# Designing a nanobody against a glycosyl transferase domain protein

The target is a glycosyl transferase family 1 domain-containing protein from Thermodesulfobacteriota.

Target sequence: MLVGALGNIRPAKGYDSLLKAARIVVDNYPNTYFAVAGEGKGEIFEKLVDLKQELGLNNNFFFIGHHSNPAKFLNNLDIFVLSSLSEGFSISTIEAMASSLPIVATKCGGPEEIISDDIDGVLAGAGNPRDIADAIMMLLASAELRGQIAKNASLTANAKFSNQAMIGNYSTLYTSFEDRFRRWRWS

Starting nanobody, numbered sequentially along the chain: QVKLEESGGGLVQAGGSLRLSCAASGSISDIFAMGWFRQAPGKEREFVADIYPVLNLIYYADSVKGRFTIYRDNYKNTVYLQMNSLKPEDTAVYYCNALDNSTNKHYWGQGTQVTVSS

Structure prediction before any mutation:
Amino acid sequence: MLVGALGNIRPAKGYDSLLKAARIVVDNYPNTYFAVAGEGKGEIFEKLVDLKQELGLNNNFFFIGHHSNPAKFLNNLDIFVLSSLSEGFSISTIEAMASSLPIVATKCGGPEEIISDDIDGVLAGAGNPRDIADAIMMLLASAELRGQIAKNASLTANAKFSNQAMIGNYSTLYTSFEDRFRRWRWS
Amino acid sequence: QVKLEESGGGLVQAGGSLRLSCAASGSISDIFAMGWFRQAPGKEREFVADIYPVLNLIYYADSVKGRFTIYRDNYKNTVYLQMNSLKPEDTAVYYCNALDNSTNKHYWGQGTQVTVSS
């Protein structure tokens, strides 16, 4: 099974928490793979690569870099994870929901306003690797639960785009369209 | 240490085809992705395609999508780039690239010239 995250590598994305969660998940589900799509560079990224190696995750966890086709990446996932410590608005959560993905997201300022816990996604404590791992493993353990959450996520994403974004602000919607590449590189 | 050897470049007329090969050798147990970049004279090196076998992921640059196909064989740690419907703007030095998961560092081949005449 492939668990994926989107966003350029920065401290607010909480990829250190995701790495620690992945260690727990792989201990129980050794055929689970993790991929992070996003640009990483500099000391912050090098420390994450070192942590991945220290945790013994070189066979299960991959930083794949930036790719211009986020829909292609999402369509290959079995589970989407947002591990952020802080998010104001999570476009990637909405895009993953619209792709009918089962989602784990941290309660970090944005996702809890979109997701109804255990209905259209699974909420986990921000900065809590055990809680993130437990949420991932709940989805790994049940194909029926994954299917139900994915279906509900798609319905929620469609409703949020149809009713709130379009009604609330036309200019914001078109600005978000043009910002898609930029947010993909860093969110 | 990883060594990458490209082959299969050459001169071809527009609309023609070439197949590039890249064989990886040395300390390759941590290589999890292989791919191709290209550089035309006076331009920056640009991404062409890559493959992540363990993840079952393949990516293409928009400029080559539908014309180029990347694939690997399991037997020789070799990646191929099948280039169809070649255009003069595809003229470049093509570089093989490999990504090491333990360090997340890139390894590069010496390049192979592809020239597409009109």

Every structure and binding effect here is a computer prediction, not a measurement.

## CDR2 and CDR3 along the target's strand

Round 1. Binder Val54 rests against target Tyr33 and Phe62. Binder Asn101 touches target Phe62 and hydrogen-bonds to Lys52 and the backbones of Asn58 and Phe61. Say we engineer V54W and N101Q into the binder: gain, loss, or no real change in predicted binding?

Result: A large predicted loss, so the starting design remains the current lead. The variant cannot be placed reliably on the target. Tryptophan may be too bulky, or glutamine too long for the asparagine's hydrogen bonds, but their effects cannot be separated.

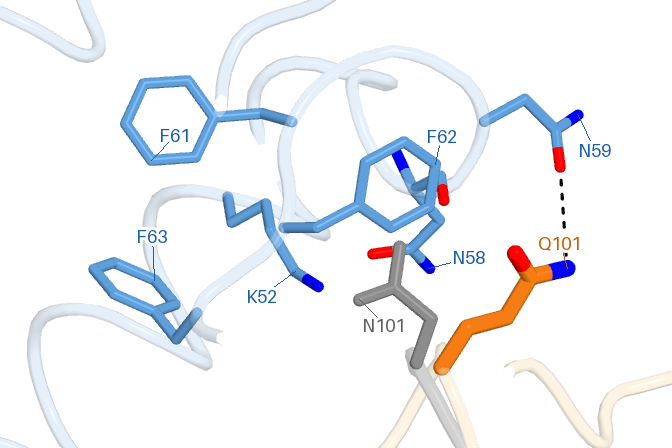
N101Q beside target Lys52, Asn58, Phe61 and Phe62, with the old side chain gray, the new one orange and target residues blue. The close-ups each come from a single predicted structure, whose polar contacts are dashed; the discussion ignores those that don't recur across predictions.

Round 2. Binder Leu99, in CDR3, only grazes target Phe63. What verdict would you give L99R for predicted binding?

Result: Favourable; computed binding goes up, and L99R joins the current lead. Arg99 hydrogen-bonds to the backbone of target Ile64, while binder Leu55 gains contact with target Tyr33 and binder Tyr59 with target Phe73. Arginine's length and hydrogen-bond donors probably let it use a backbone group that leucine cannot.

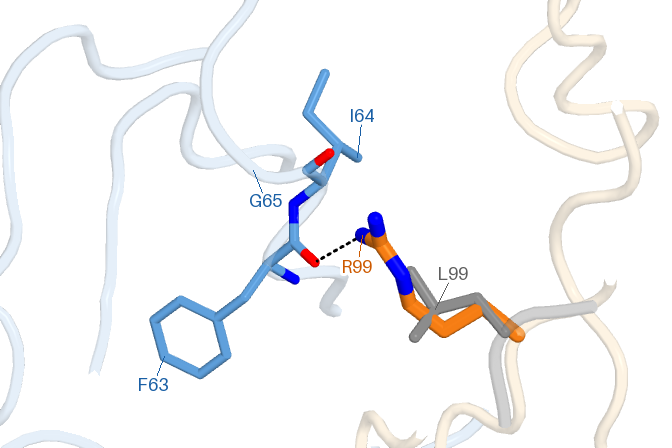
L99R beside target Phe63, Ile64 and Gly65.

Round 3. Binder Asp30, in CDR1, has no lasting target contact. Binder Tyr52 touches target Ile64 and hydrogen-bonds to its backbone and to His67, and binder Asn104 touches target Phe45. Is the D30F, Y52F, N104Q variant expected to bind less or more avidly than the current lead?

Result: More avidly, by prediction, and all three mutations are kept. Phe30 reaches target Asn58, Phe52 lies against target Ile64 and His67 without the hydrogen bonds, and Gln104 spans target Phe45 and Val49. Broader packing may outweigh the lost bonds, though no single mutation can take the credit.

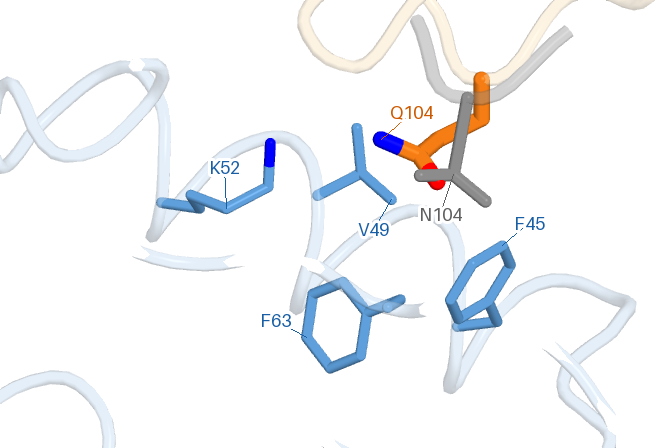
N104Q beside target Phe45, Val49, Lys52 and Phe63.

## CDR3 between helix and strand

Round 4. Binder Gln104 lies against Phe45 and Val49 on a target helix. Assume Q104W is introduced. Is binding predicted to drop?

Result: Yes, it is predicted to drop, and Gln104 stays. Trp104 touches target Phe45 and Phe63 but leaves Val49. Target Ile64 also loses its contact with binder Phe32 and its hydrogen bond with binder Arg99, which suggests that the large ring displaces its neighbours.

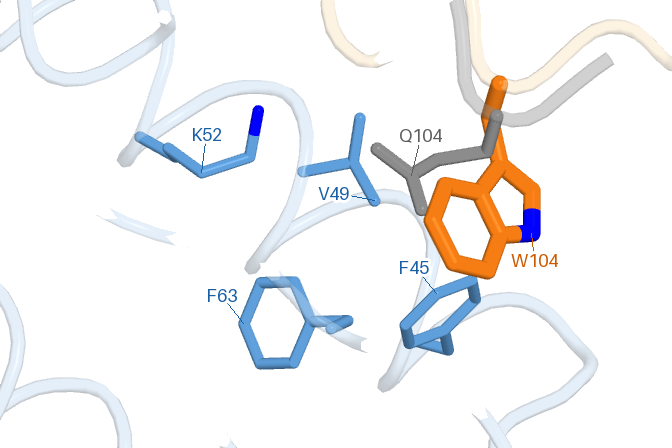
Q104W among target Phe45, Val49, Lys52 and Phe63.

Round 5. Binder Leu57 touches target Phe73 and Asn76, binder Arg99 bonds to the target's Ile64 backbone, and binder Gln104 meets target Phe45 and Val49. If L57Y, R99Y and Q104Y are the only differences from the current lead, does predicted binding remain the same?

Result: No, it is predicted to decrease sharply, and none is kept. No dependable model of the complex emerges. The added rings may crowd the interface, but there are no contacts to show which matters.

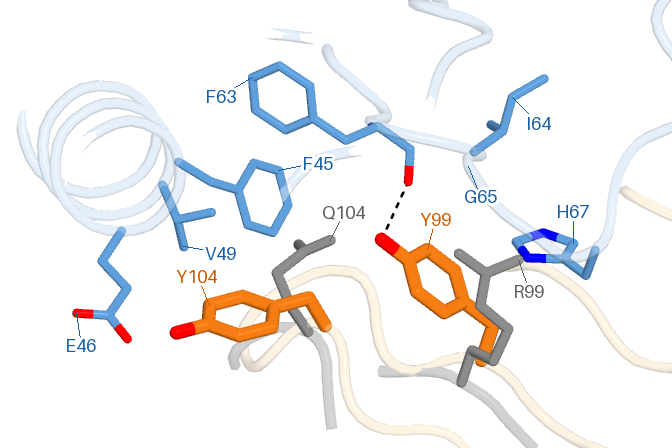
Q104Y and R99Y near target Phe45, Val49, Phe63 and Ile64.

Round 6. Binder Arg99 hydrogen-bonds to the backbone of target Ile64, just past the end of a strand. How should the R99Y variant rank against the current lead in predicted binding?

Result: Far below it, so Arg99 stays. Tyr99 and binder Trp108 now touch target Trp186, the backbone bond is gone, and binder Phe32 loses target Ile64. The rigid ring probably cannot reproduce arginine's reach to that backbone. This mutation alone could account for much of the loss in round 5.

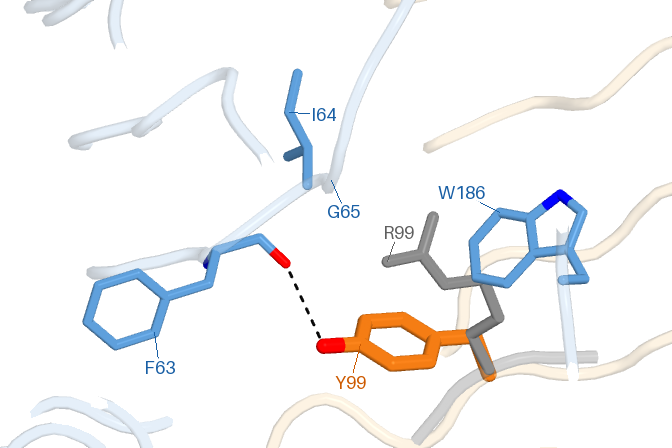
R99Y with target Phe63, Ile64, Gly65 and Trp186.

## CDR1 and its neighbours around target Phe62

Round 7. Binder Phe32 covers target Phe62 and Ile64, and binder Leu57 meets target Phe73 and Asn76. Binder Asn101 touches target Phe62 and hydrogen-bonds to Lys52, Asn58 and Phe61. Say we introduce F32I, L57I and N101I: gain, loss, or no real change?

Result: A large predicted loss, and the current lead stands. The binder's position on the target becomes uncertain. Isoleucine cannot make the side-chain hydrogen bonds of Asn101, a plausible cause, although the other mutations may contribute.

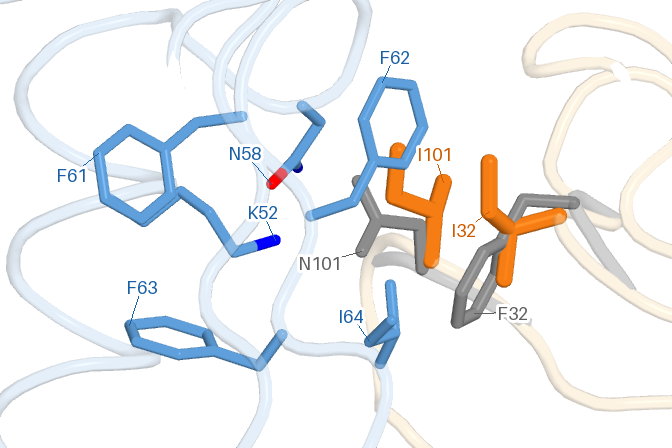
N101I and F32I, overlaid on the earlier design's pose, near target Lys52, Asn58, Phe61, Phe62 and Ile64.

Round 8. Binder Phe30 leans on target Asn58, and binder Arg99 bonds to the target's Ile64 backbone. What verdict would you give F30I with R99F?

Result: Strongly unfavourable; predicted binding goes far down, and neither is kept. Ile30 has no persistent partner, and Phe99 only brushes target Phe63. Binder Leu55 and Tyr59 pick up target Tyr33 and Phe73, respectively, apparently without compensating. As in round 6, losing arginine's hydrogen bond is a likely cost.

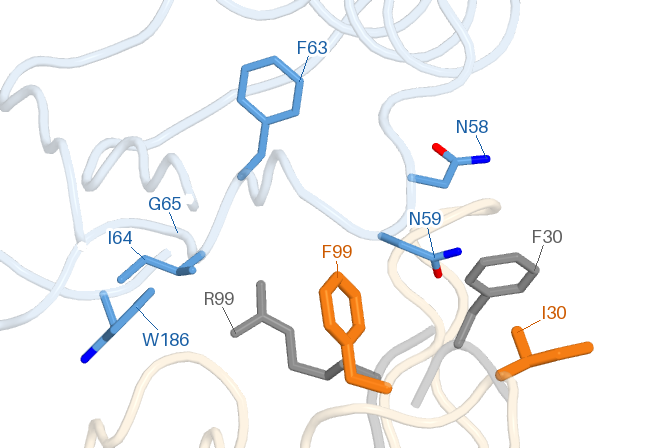
R99F and F30I near target Asn58, Phe63 and Ile64.

Round 9. Binder Phe32 sits against target Phe62 and Ile64. Can you tell whether the F32I variant is expected to bind less or more avidly than the current lead?

Result: Less avidly, in the prediction, so Phe32 stays. Ile32 keeps target Phe62 but loses Ile64, while binder Gln104 gains target Phe63. Isoleucine branches next to the backbone and may fit awkwardly here; the contacts alone do not establish the cause.

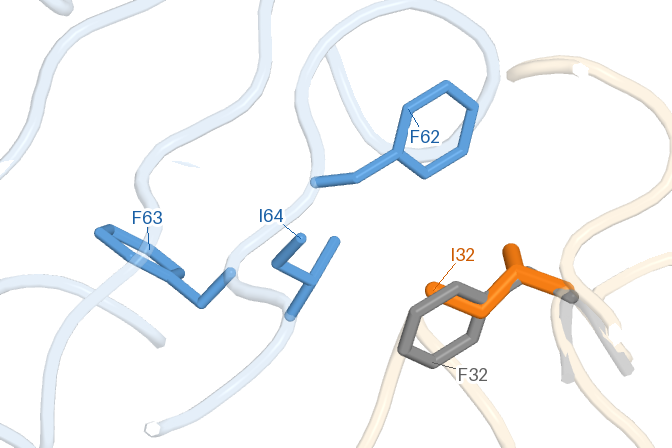
F32I beside target Phe62, Phe63 and Ile64.

Round 10. Binder Phe32 contacts target Phe62 and Ile64. Binder Asp50 grazes target His67, and binder Ser102 skims target Val49, Lys52, Gln53 and Asn58. Assume F32L, D50W and S102G are introduced. Is binding predicted to drop?

Result: Yes, it is predicted to drop steeply, and the set is discarded. Leu32 and Gly102 keep their predecessors' partners, and Trp50 settles against target His67, so the contacts do not explain the loss. Bulk at position 50 or a more flexible CDR3 is a possibility.

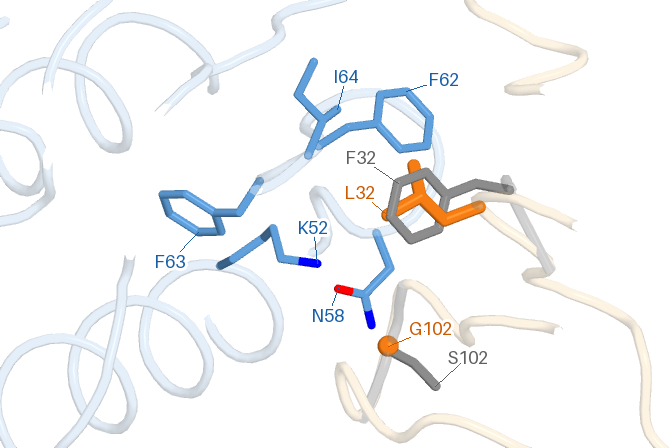
F32L and S102G near target Lys52, Asn58, Phe62 and Ile64.

Round 11. Binder Phe30 touches target Asn58, and binder Phe32 touches target Phe62 and Ile64. If F30I and F32Y are the only differences from the current lead, does predicted binding remain the same?

Result: No, it is predicted to decrease, and both phenylalanines stay. Ile30 makes no stable contact. Tyr32 keeps target Phe62 and trades Ile64 for a hydrogen bond to the Phe63 backbone, while binder Asp50 meets target His67. The new bond may not repay the lost packing, but either mutation could be responsible.

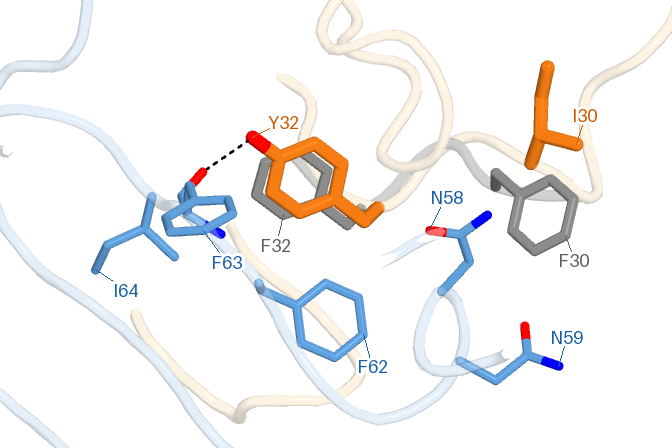
F32Y and F30I near target Asn58, Phe62, Phe63 and Ile64.

Round 12. Binder Phe32 rests on target Phe62 and Ile64, and binder Gln104 on target Phe45 and Val49. How should the F32I, Q104L variant rank against the current lead in predicted binding?

Result: Far below it, and neither is kept. Ile32 again retains only target Phe62, while Leu104 touches target Phe45, Val49 and Phe63. F32I alone costs less, so Q104L appears to add a penalty despite its wider contact. Position 104 may prefer a polar amide, even among nonpolar neighbours.

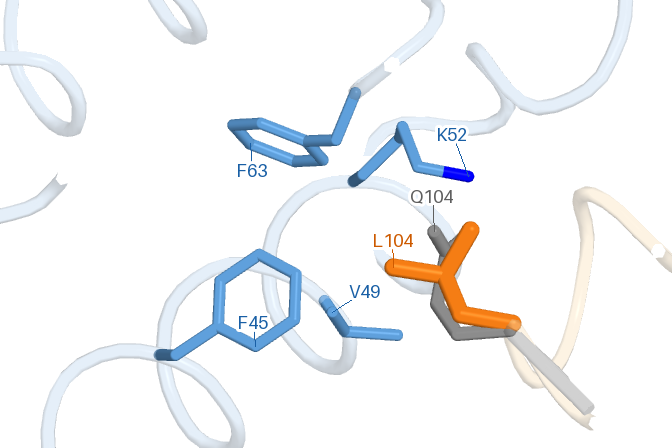
Q104L beside target Phe45, Val49, Lys52 and Phe63.

## CDR2 from target Tyr33 to Phe73

Round 13. Binder Val54 touches target Tyr33 and Phe62, and binder Tyr59 touches target His67 and Lys72. Say we engineer in V54I and Y59F: gain, loss, or no real change?

Result: A predicted gain, and both enter the current lead. Ile54 keeps the same aromatic partners, while Phe59 adds target Ile64 and Phe73 to His67 and Lys72. Removing the hydroxyl may let the ring settle into a nonpolar patch, and isoleucine may fill its site better; their shares are unresolved.

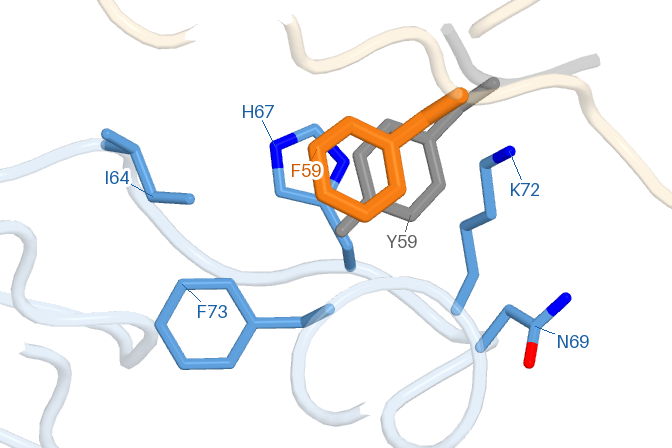
Y59F among target Ile64, His67, Lys72 and Phe73.

Round 14. Binder Phe32 meets target Phe62 and Ile64, binder Leu55 meets target Tyr33 and Phe62, and binder Ile58 just reaches target Lys72. What verdict would you give F32M, L55Y and I58Q?

Result: Very unfavourable; modelled binding falls heavily, and the current lead stands. Met32 keeps only target Phe62, Gln58 remains marginal, and binder Leu57 loses target Phe73. Tyr55 leaves the aromatic patch to touch target Met1 and Leu2 and hydrogen-bond to their backbones. That move may unsettle CDR2, though it is not tested alone.

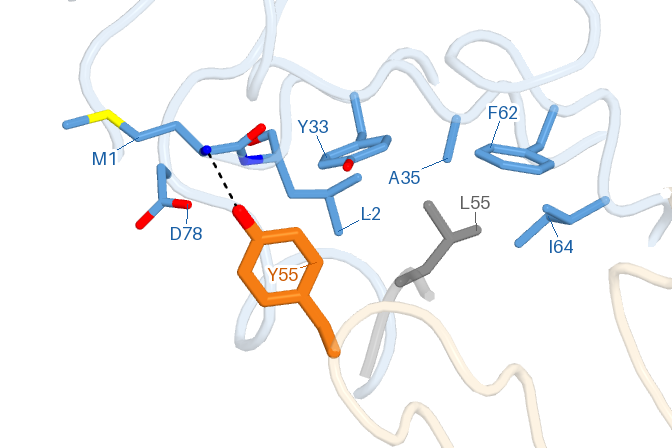
L55Y with target Met1, Leu2, Tyr33 and Phe62.

Round 15. Binder Asp50 and Ile58 lightly brush target His67 and Lys72, respectively. Binder Phe59 nestles among target Ile64, His67, Lys72 and Phe73. Is the D50P, I58T, F59H variant expected to bind less or more avidly than the current lead?

Result: Much less avidly, by prediction, and none is carried forward. Pro50 touches target Trp186, and Thr58 stays peripheral. His59 keeps target His67 and hydrogen-bonds to Ser68 but loses the other partners. A polar ring probably suits this patch poorly, and proline may distort the binder's backbone.

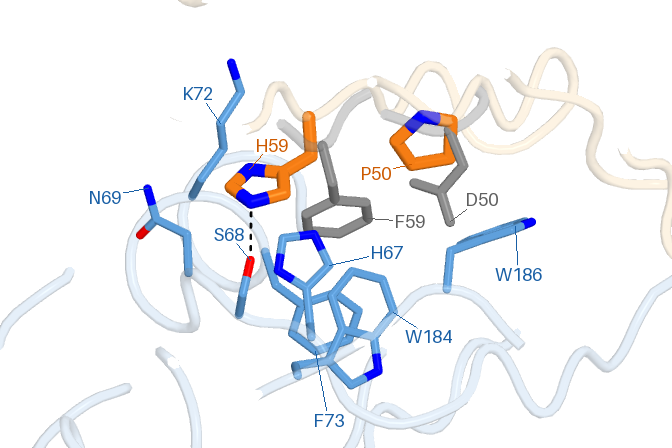
F59H and D50P near target His67, Ser68, Lys72, Phe73 and Trp186.

## Binder positions 32 and 102, facing target Phe62 and Asn58

Round 16. The ring of binder Phe32 lies across target Phe62 and Ile64. Assume F32A is introduced. Is binding predicted to drop?

Result: No, it is predicted to stay about level, and the current lead is retained. Ala32 touches only target Phe62. Binder Ser102 gains target Asn58 and binder Gln104 gains target Phe63, while binder Asn101 loses a hydrogen bond to target Lys52. Adjustments in CDR3 may offset the missing ring. Losing the Ile64 contact therefore cannot by itself explain round 9.

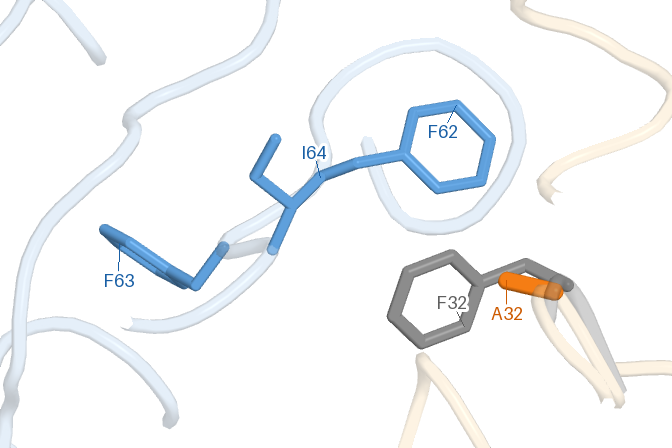
F32A beside target Phe62, Phe63 and Ile64.

Round 17. Binder Phe32 still contacts target Phe62 and Ile64. If F32G is the only difference from the current lead, does predicted binding remain the same?

Result: Yes, it is predicted to remain about the same, and Phe32 is kept. Gly32 scarcely reaches target Phe62, and binder Ser102 again gains target Asn58. The ring seems dispensable, and an ill-fitting side chain here may cost more than having none.

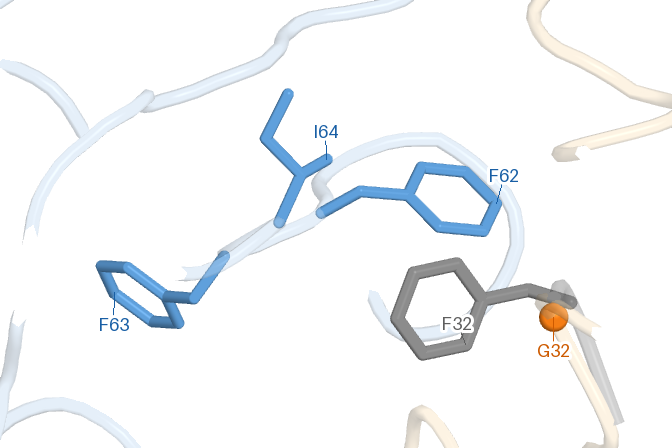
F32G beside target Phe62, Phe63 and Ile64.

Round 18. Binder Phe32 touches target Phe62 and Ile64, binder Arg99 bonds to that Ile64 backbone, and binder Ser102 skims target Val49, Gln53 and Asn58. How should the F32V, R99Y, S102L variant rank against the current lead in predicted binding?

Result: Below it, and none is kept. Val32 retains target Phe62, Tyr99 hydrogen-bonds to the target's Phe63 backbone, and Leu102 rests on target Asn58, while binder Ile54 loses target Phe62. The new contacts may partly cushion the loss of arginine, but the mutations' effects are entangled.

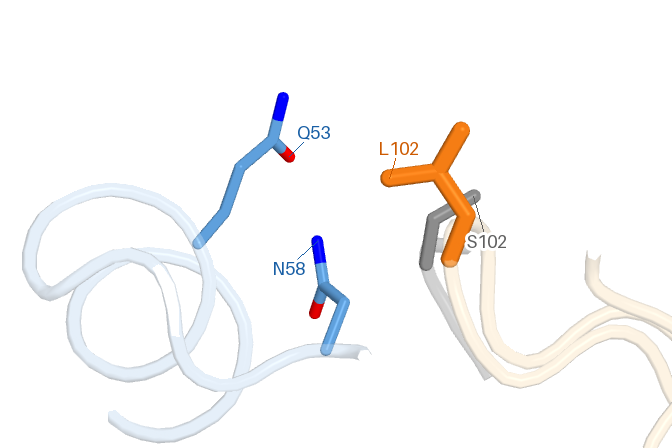
S102L beside target Gln53 and Asn58.

## The whole interface

The best design is the lead from round 13, carrying D30F, Y52F, V54I, Y59F, L99R and N104Q. It is predicted to bind far better than the starting nanobody, and its interface is modelled with confidence.

Final sequence: QVKLEESGGGLVQAGGSLRLSCAASGSISFIFAMGWFRQAPGKEREFVADIFPILNLIFYADSVKGRFTIYRDNYKNTVYLQMNSLKPEDTAVYYCNARDNSTQKHYWGQGTQVTVSS

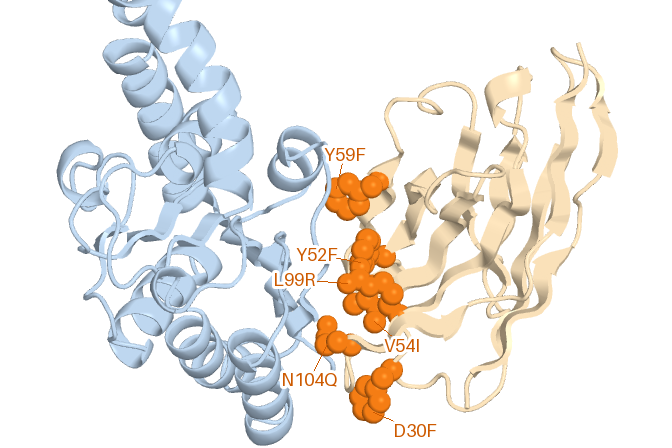
The final complex, with the target pale blue, the binder pale orange and the side chains that differ from the start as orange spheres.

## What this target wants from a binder

The predictions favour a nonpolar CDR2 face. Binder Ile54 and Leu55 cover target Tyr33 and Phe62, and binder Leu57 meets target Leu2, Phe73 and Asn76. Phenylalanines at binder positions 52 and 59 lie against target Ile64 and His67, with the latter extending to Lys72 and Phe73. In CDR1, Phe30 adds contact with target Asn58. Support for these choices comes from contacts and grouped mutations.

In CDR3, the predictions favour polar side chains. Arg99, which bonds to the target's Ile64 backbone, is the only gain isolated by a single mutation. Asn101 bonds to target Lys52 and the Asn58 and Phe61 backbones and appears worth preserving, although it is never changed alone. Gln104 suits the target helix at Phe45 and Val49.

The predictions disfavour aromatic rings at binder position 99, tryptophan and probably leucine at 104, and isoleucine at 32, where alanine and glycine are tolerated. Combinations that put large rings at 50, 54 or 55, or proline at 50 with histidine at 59, also fare poorly. Overall, they favour modest refinements of CDR2 packing that leave the CDR3 hydrogen bonds to the target's backbone in place.